A phenylalanine sits in a loop of the target, a DUF7716 domain-containing protein from Polyangia, amid a site that mixes hydrophobic and acidic side chains. The binder is an antibody Fv. All structures and binding outcomes here are computed predictions, not laboratory measurements.

Target sequence: MNLIDAVAMIHTLDQELAICAKRPWTGDAECVTVMLDRSDKVPTATTDAGFEYLLEVHVALEVLEVFGDREPTLDQKLRLIIFYAENDAFPDWVYDD

Starting design: VH: QVQLKESGPGLVAPSQSLSITCTVSGFSVTNQEFHWVRQPPGKGLEWLGVISAKGTTYYNSALMSRVSISKDNSKSQVFLKMKSLQTDDTAMYYCARLHVIPVIGEPPEDYWGQGTSVTVSS VL: QAVVTQESALTTSPGETVTLTCRSSTGARRRRRRANWVQEKPDHLFTGLIGGTSNRFPGVPARFSGSLIGDKAALTITGAQTEDEAIYFCALVRFKTLVFGGGTKLTVL

In silico complex, binder last:
């Protein structure tokens, strides 16, 4: 599946899984959901296939809560998730209407 | 001129409930997270929980059955409630805006309340 | 449940460099590992020093710096001053939750 598809269906994904995606991280990026190993690392088979850790599903869901009562578009959700995954921070526009 | 000010009962009997109000001035509570932290006499800090900007709460797992955090955006107030208090709940109680997740372009800042003393005694 | 470990006490002298450390028992091994540092001075005076592992808060003296050293978070005071005598707490952060360490009492003699 593509990263934008994963974001669109984020509420149906198993919250304990990690989203891993191939770079560059865009809506078209190929992504998978995997269980992290006992050391909280991406399984070697997944990294060998070119996937990198993006966010755990439950983290992505909680990142999206920053919108509060606002109704973000799918594209706004995707941009926020990618930004947070790359920067470990919210973007300066996160509270803009 | 950011201020966080805790107001609580001071003295509480064992088995009773605690309510503390944190009144926030100098910035909006609507888009901010607020934490509750306590410090028993002569001891370190214990994180109690947080309420997110959206109103989602996360609690210290050791205390989550007894702790409730809420807020009223229109009054700029954040509330801590704890039930079934015992003498080892005696502490200074603080509300704080802690910069746990940075926002690009904003300076990281913490704001601590002055604290309110709660003594649990018969 | 994670336990966060700090040195219980350290002694330094004015002008010396001292490093305080903070370690989780579970090891926060992802890019979500963040450490905040808070200073406590007498009369329950709490001052935030560092957020997000290395971001010094406005008004905090430049002698304070935060970093990661291996699996530990570190607070370094370069050129300690007598007013730096205090208790230093770290908090290890996982998204919206955090756990405080037991605090390090720094004595400056």
């Amino acid at each position: 599946m593509n990263l934008i598809d994963a974001v669109a269906m984020i509420h149906t994904l198993d919250q304990e899984l990690a989203i891993c995606a191939k770079r560059p991280w865009t809506g078209d990026a190929e992504c998978v959901t995997v269980m992290l190993d006992r050391s909280d690392k991406v399984p070697t088979a997944t990294t060998d296939a070119g996937f990198e850790y993006l966010l755990e599903v439950h983290v992505a869901l909680e990142v999206l809560e920053v919108f509060g009562d606002r109704e973000p578009t799918l594209d706004q959700k995707l941009r926020l998730i990618i930004f947070y995954a790359e920067n470990d921070a919210f973007p300066d526009w996160v509270y803009d209407d | 001129q950011v201020q966080l000010k805790e107001s609580g009962p001071g003295l509480v009997a064992p088995s009773q409930s605690l309510s503390i109000t944190c009144t926030v001035s100098g910035f909006s509570v609507t888009n901010q997270e607020f934490h509750w932290v306590r410090q028993p006499p002569g001891k370190g800090l214990e994180w109690l929980g947080v309420i997110s900007a959206k109103g989602t709460t996360y609690y210290n797992s050791a205390l989550m059955s007894r702790v409730s955090i809420s807020k009223d955006n229109s009054k700029s107030q954040v509330f801590l409630k704890m039930k079934s208090l015992q003498t080892d709940d005696t502490a200074m109680y603080y509300c704080a805006r802690l910069h746990v997740i940075p926002v690009i372009g904003e300076p990281p800042e913490d704001y601590w309340g002055q604290g309110t003393s709660v003594t649990v005694s018969s | 449940q994670a336990v966060v470990t700090q040195e219980s006490a350290l002694t330094t002298s004015p002008g010396e460099t001292v490093t305080l450390t903070c370690r989780s028992s579970t090891g926060a091994r992802r890019r979500r590992r963040r450490a905040n540092w808070v200073q406590e001075k007498p009369d329950h005076l709490f001052t935030g020093l560092i957020g997000g592992t290395s971001n010094r808060f406005p008004g905090v003296p430049a002698r304070f710096s935060g970093s990661l050293i291996g699996d530990k978070a570190a607070l370094t005071i370069t050129g300690a001053q007598t007013e730096d005598e205090a208790i230093y707490f770290c908090a290890l952060v996982r998204f919206k939750t955090l756990v405080f360490g037991g605090g390090t009492k720094l004595t400056v003699l």

H: and L: mark the binder's heavy and light chains, and residues without a prefix belong to the target. Numbering is sequential along each chain rather than by an antibody scheme.

At the start, H:I101 and H:V103 rest against that phenylalanine, F90, while H:P102 and H:I104 form backbone-to-backbone hydrogen bonds with it. In the arginine-rich CDR-L1, L:R30 pairs with E56 and L:R32 with D88. This design is the current lead until a variant beats it.

## Variant 1

Is H:P102I/L:R34M predicted to bind more strongly? No, it appears comparable and is not kept. H:I102 retains the backbone bond to F90 but leaves A89. As the pose shifts, L:M34 trades a hydrogen bond to Y84 for contact with E62, V63, Y84 and F90, so gains and losses may cancel.

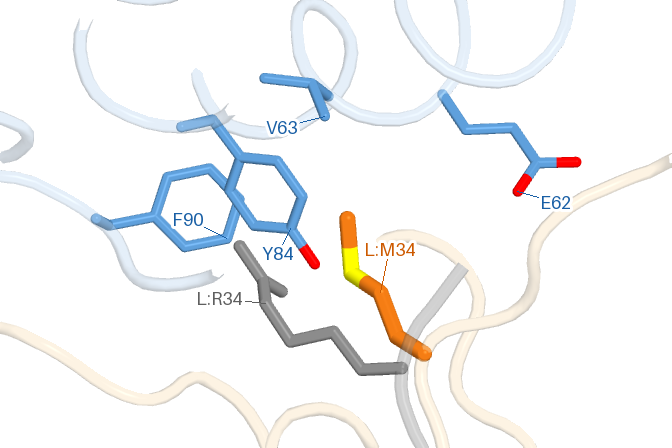
L:R34M near E62, V63, Y84 and F90, with the old side chain overlaid in gray, the new one orange and target residues blue. These views use one predicted model apiece and draw its polar contacts as dashes; the discussion ignores those that don't recur across predictions.

## Variant 2

Does predicted binding rise after H:A53P/H:K54N/L:F95I? Yes, it rises, and this becomes the current lead. In CDR-L3, L:F95 meets only E62, whereas in the shifted pose isoleucine also reaches V63, Y84 and F90, suggesting a better fit to this hydrophobic patch. Both CDR-H2 replacements gain contact with Y95, as do H:S52 and H:V103. Either region could supply the benefit.

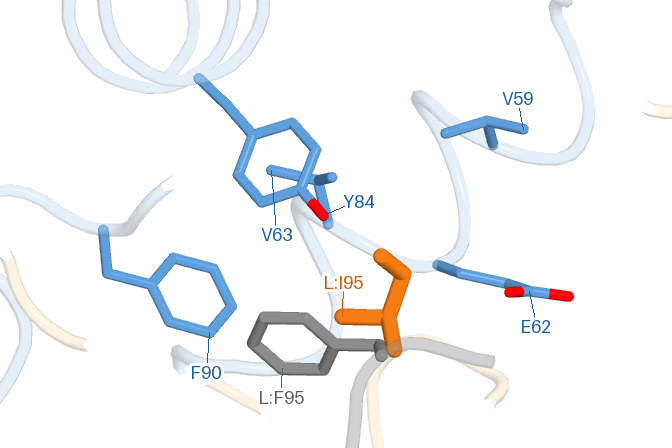
L:F95I, overlaid, among V59, E62, V63, Y84 and F90.

## Variant 3

How should H:N54Y/H:I104V/L:R30P affect complex formation? It is predicted to be disfavoured. H:Y54 adds hydrogen bonds to the V66 and G68 backbone, but the shorter H:V104 loses P91 and D92, and L:P30 gives up a salt bridge to E62. These losses may outweigh the additions.

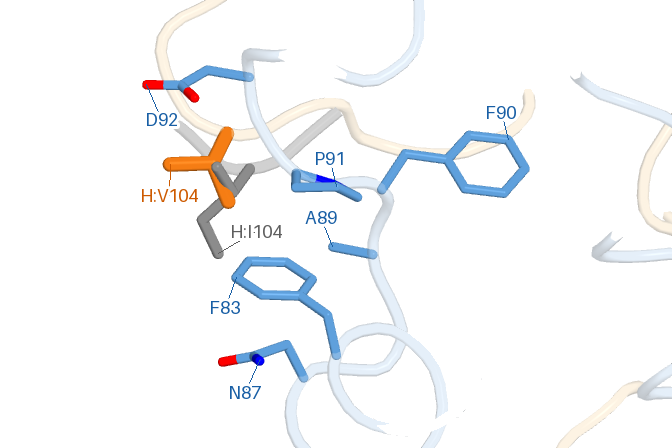
H:I104V beside F83, F90, P91 and D92.

## Variant 4

Is H:F34V/H:S52L/H:I104P/L:I95V predicted to strengthen or weaken binding? It is predicted to weaken it greatly. Proline has no amide hydrogen to donate, and H:P104 loses the backbone bond to F90, a likely cost. The smaller L:V95 also loses Y84. H:L52 still meets Y95, and H:V34 has no stable target contact.

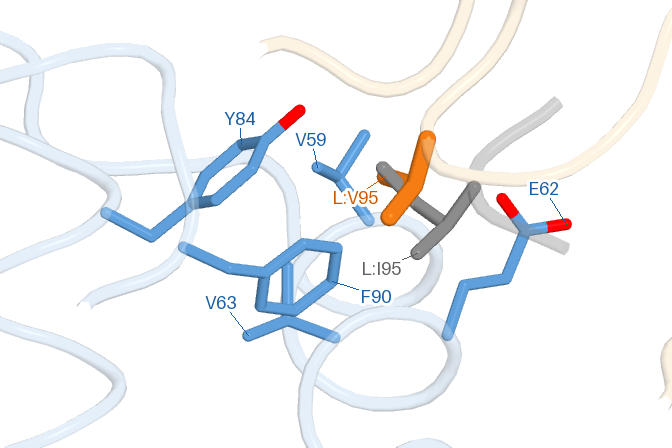
L:I95V among E62, V63, Y84 and F90.

## Variant 5

Where does H:N54D/H:V103A/L:R31Q/L:I95R stand against the current lead in predicted binding? Far behind. The complex is too uncertain for new contacts to be read. Arginine may fit poorly where L:I95 meets V63, Y84 and F90, but the other replacements also alter interface residues.

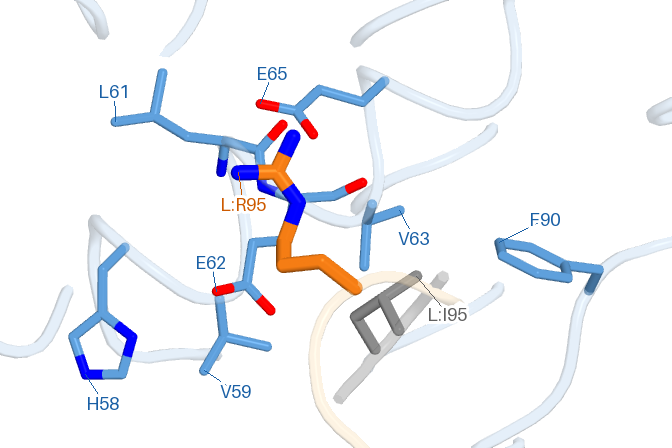
L:I95R laid onto the earlier pose, near V59, E62, V63 and F90.

## Variant 6

Is it true that H:P102T/L:R31M/L:I95L/L:K96N would favour binding? No, it is predicted to disfavour it. The pose moves, and L:M31 loses the arginine's contacts with L36, Y53 and E56. L:L95 keeps only E62, hinting that shape matters here as well as hydrophobicity. H:T102 preserves the F90 bond, and L:N96 remains peripheral.

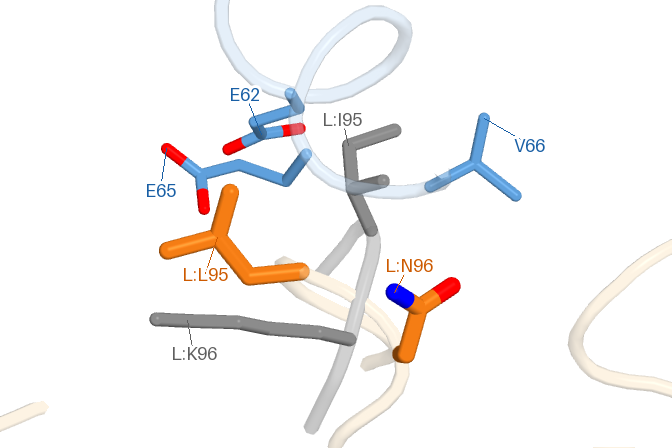
L:I95L/L:K96N, overlaid, near E62, E65 and V66.

## Variant 7

Is H:S52L/H:V103I/L:R32G predicted to bind more strongly? No, it appears to bind more weakly. Both heavy-chain positions keep their partners, which points to L:R32G. The arginine lies along Y53, L55, V59 and A85, hydrogen-bonds to the L54 and A85 backbone, and pairs with D88. Glycine merely grazes V59.

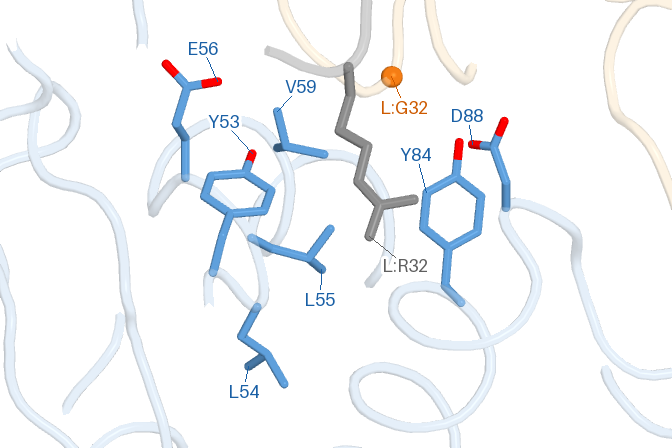
L:R32G near Y53, L54, L55, V59 and D88.

## Variant 8

Does predicted binding rise after H:P53M/H:I104Y/L:R29Y/L:R31E? No, it falls steeply. No reliable placement emerges, so explanations are tentative. Removing arginines near D40 and E56 while adding a glutamate probably spoils the charge match, and tyrosine may crowd the space beside F83.

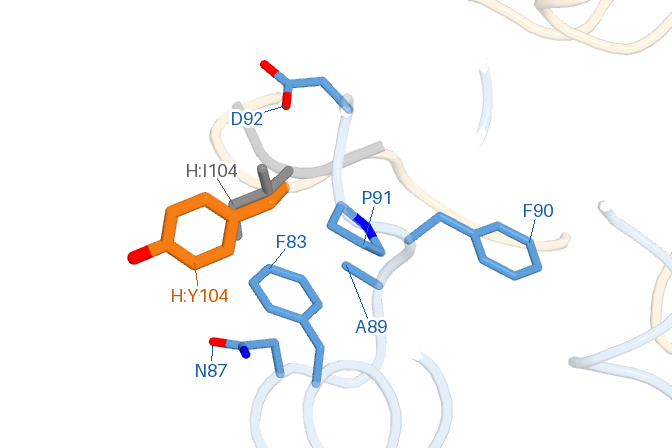
H:I104Y with F83, F90, P91 and D92.

## Variant 9

What does H:Y58F/H:I104A/L:R32G/L:K96I do to complex formation? It is predicted to be strongly disfavoured. Glycine again strips away the L:R32 network, a plausible main cause. H:F58 loses a hydrogen bond to the E65 backbone and H:A104 loses P91 and D92, while L:I96 gains contact with E65 and V66.

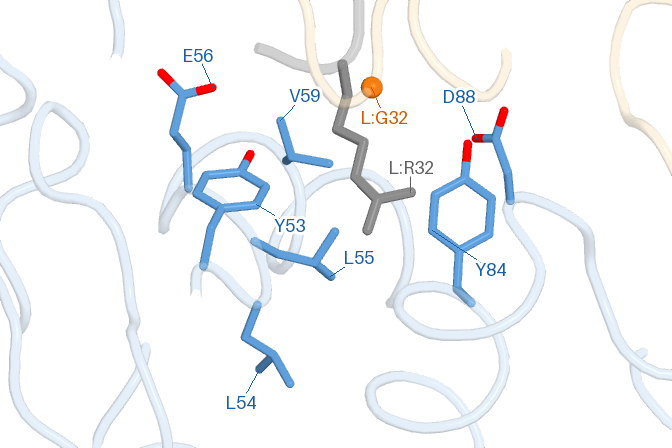
L:R32G beside L54, L55, V59 and D88.

## Variant 10

Would H:I104M/L:K96G strengthen or weaken binding? It is predicted to weaken it. H:M104 keeps F83 and the F90 bond but exchanges P91 and D92 for N87. L:G96 loses only a faint contact with E65, though glycine may loosen the loop. Elsewhere, L:R32 loses Y53 and its bond to L54.

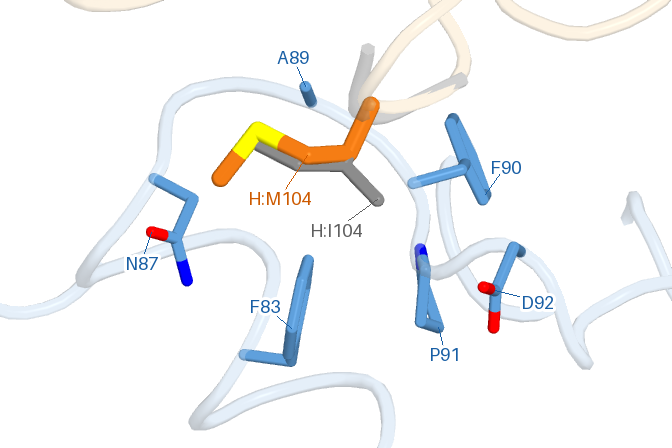
H:I104M near F83, N87, F90, P91 and D92.

## Variant 11

Where does H:Y58F/H:V103I/H:I104A/L:R34K stand in predicted binding? Ahead, and it becomes the current lead. H:F58 swaps its hydrogen bond for contact with E65 and V66, and H:I103 keeps D92 and Y95. H:A104 gives up P91 and D92 but holds F83 and the F90 bond. L:K34 loses hydrogen bonds yet still pairs with D88.

These contacts do not clearly explain the gain. Since H:Y58F/H:I104A also appears in variant 9, the light-chain replacements look the likelier problem there.

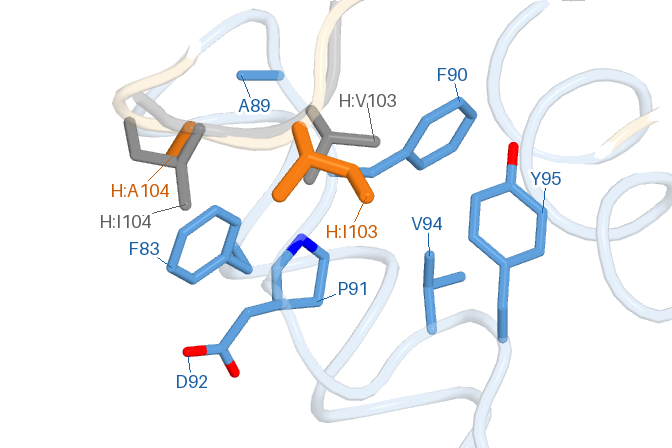
H:I104A/H:V103I beside F83, F90, D92 and Y95.

## Variant 12

Is it true that H:S52L/H:V100M would favour binding? Yes, by a large predicted margin, making this the current lead. H:L52 meets Y95 as serine does, and H:M100, like valine, makes no lasting target contact. The effect may be indirect, through loop positioning: H:N54 now bonds to the V66 backbone, H:T56 reaches G68 and H:P102 meets A89. Neither replacement is tested alone, and H:S52L also occurs in losing variants.

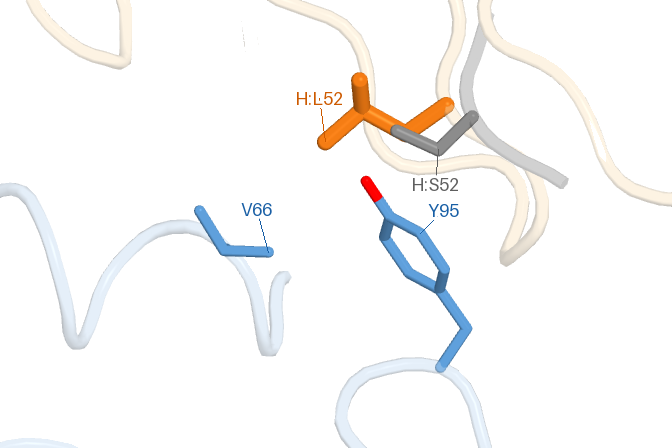
H:S52L beside V66 and Y95.

## Variant 13

Is H:P53L/H:N54R/L:R29K/L:R30H predicted to bind more strongly? No, it appears far weaker. H:R54 gains a salt bridge to D97 but loses the V66 bond and approaches R70, where like charges may repel. H:L53 keeps Y95 while H:L52 slips off it. The light-chain positions are marginal before and after.

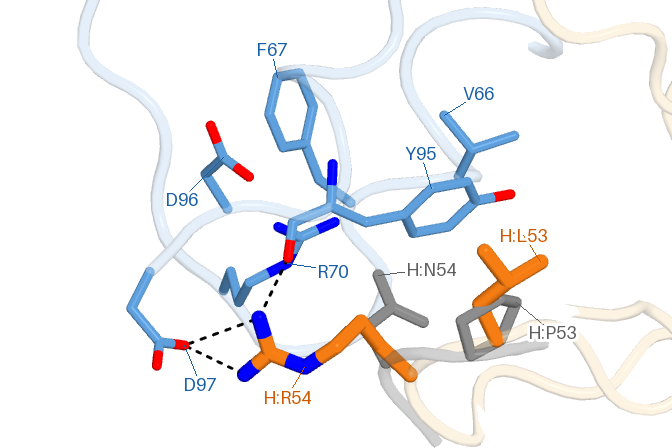
H:N54R/H:P53L near V66, R70, Y95 and D97.

## Variant 14

Does predicted binding rise after H:A104P/L:A28K/L:R30P/L:R31W? No, it falls sharply. H:P104 again removes a backbone bond to F90. L:W31 only brushes D40 and Y53, whereas arginine bonds to the D40 backbone and lies against L36, Y53 and E56. Both losses probably matter, while the other replaced positions have little contact to lose.

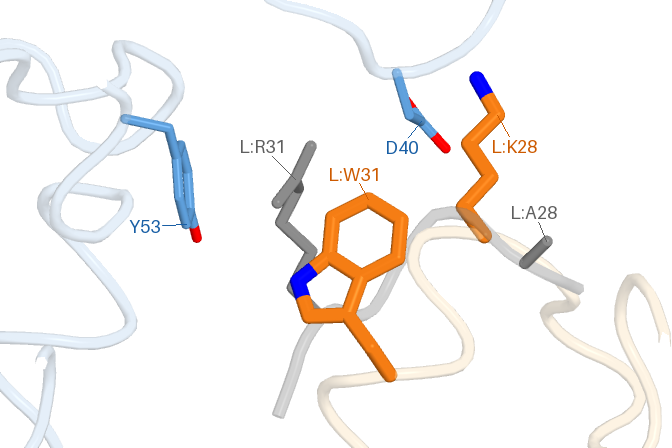
L:R31W/L:A28K, overlaid, near D40 and Y53.

## Variant 15

How should H:I101F/H:P102L/L:R29A/L:R32A affect complex formation? It is predicted to be heavily disfavoured. H:F101 adds V66, H:L102 keeps the F90 bond, and L:R29 has little contact to give up. The likeliest cost is L:A32, whose methyl group cannot replace the salt bridge to D88 or the bonds to L54 and A85.

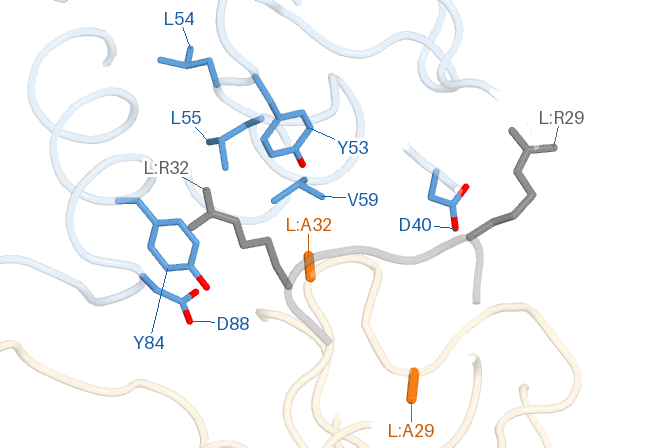
L:R32A/L:R29A with D40, L54, L55, V59 and D88.

## Variant 16

Would H:F58R/H:I101S/L:R32Y strengthen or weaken binding? It is predicted to weaken it greatly. L:Y32 finds no stable partner, suggesting that bulk cannot substitute for arginine's charge and hydrogen bonding. H:R58 scarcely reaches E65 despite the opposite charge, and H:S101 offers F90 less hydrophobic surface than isoleucine.

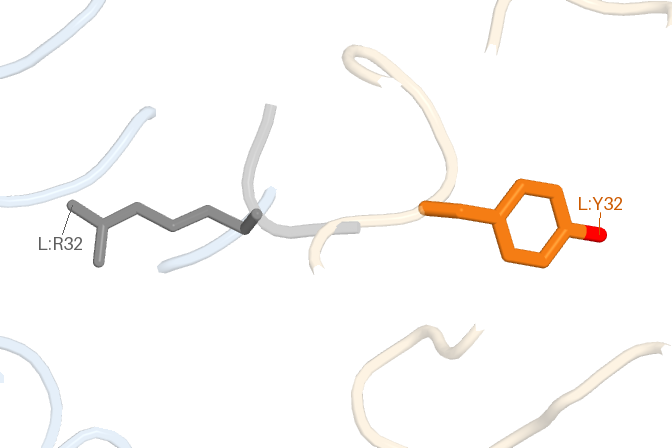
L:R32Y, overlaid, with no target residue near enough to draw.

## Variant 17

Where does H:F58D/L:R94F stand against the current lead in predicted binding? Behind it. The pose shifts and both positions disengage. L:F94 forfeits a hydrogen bond to the target's H58 and a salt bridge to E62. H:D58 leaves E65, possibly because their negative charges repel.

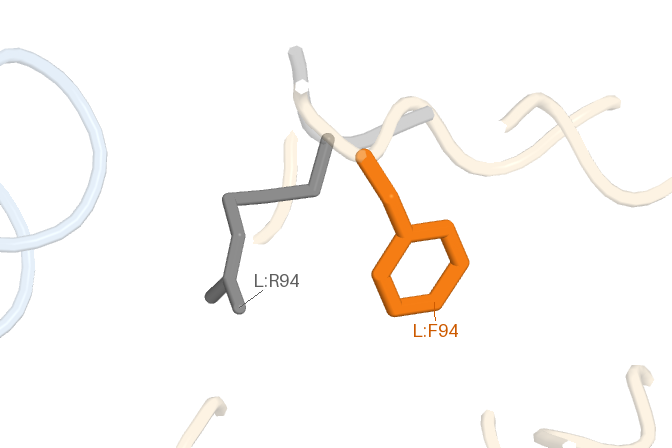
L:R94F, overlaid, with no target residue within drawing range.

## Variant 18

Is it true that H:P53D/H:T56S/H:P102L/L:K96Y would favour binding? No, it is predicted to disfavour it strongly. H:D53 and H:L52 lose Y95, and H:S56 nearly leaves G68, while H:L102 keeps its contacts. L:Y96 gains bonds to the E62 and V66 backbone but loses the salt bridge that lysine makes to E65 in the current lead. That loss and a loosened CDR-H2 may both contribute.

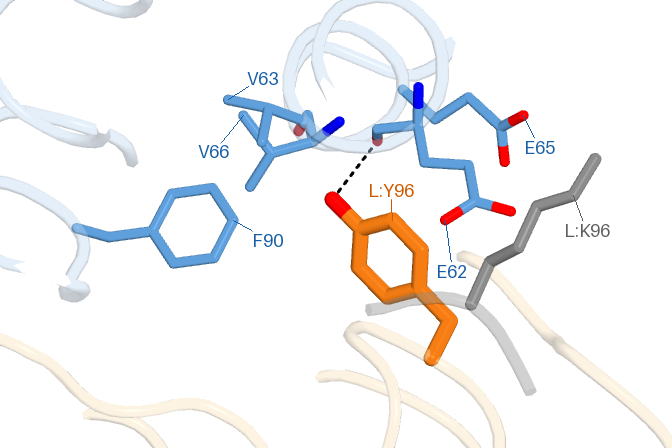
L:K96Y near E62, E65 and V66.

## The best design and its interface

Variant 12 is the best overall and is predicted to bind far better than the start. It accumulates the replacements from variants 2, 11 and 12.

Final design: VH: QVQLKESGPGLVAPSQSLSITCTVSGFSVTNQEFHWVRQPPGKGLEWLGVILPNGTTFYNSALMSRVSISKDNSKSQVFLKMKSLQTDDTAMYYCARLHMIPIAGEPPEDYWGQGTSVTVSS VL: QAVVTQESALTTSPGETVTLTCRSSTGARRRRRKANWVQEKPDHLFTGLIGGTSNRFPGVPARFSGSLIGDKAALTITGAQTEDEAIYFCALVRIKTLVFGGGTKLTVL

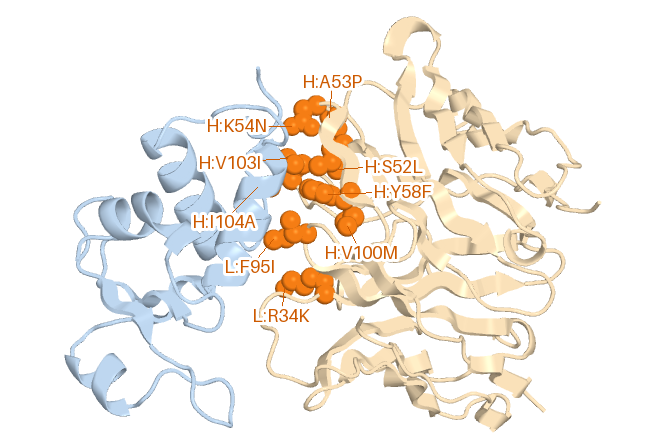
The final complex, with the target pale blue, the binder pale orange and side chains that differ from the start as orange spheres.

The predictions favour a CDR-H3 that pairs its backbone with F90 through H:P102 and H:A104, with hydrophobic H:I101 alongside. Alanine suffices beside F83, while branched L:I95 suits the patch of V63, Y84 and F90. In CDR-H2, they favour nonpolar H:L52 and H:P53 against Y95, neutral H:N54 bonding to V66, and aromatic H:F58 by E65.

Around this core they favour positive side chains facing the target's acids: L:R32 and L:K34 at D88, L:R31 near D40 and E56, L:R94 at E62 and L:K96 at E65.

Because replacements always come in groups, individual preferences remain inferences. The most consistent warnings are against replacing L:R31, L:R32 or L:I95, and against proline in place of H:A104. Predictions are also poorer in variants that put a charged side chain in place of H:P53, H:N54 or H:F58.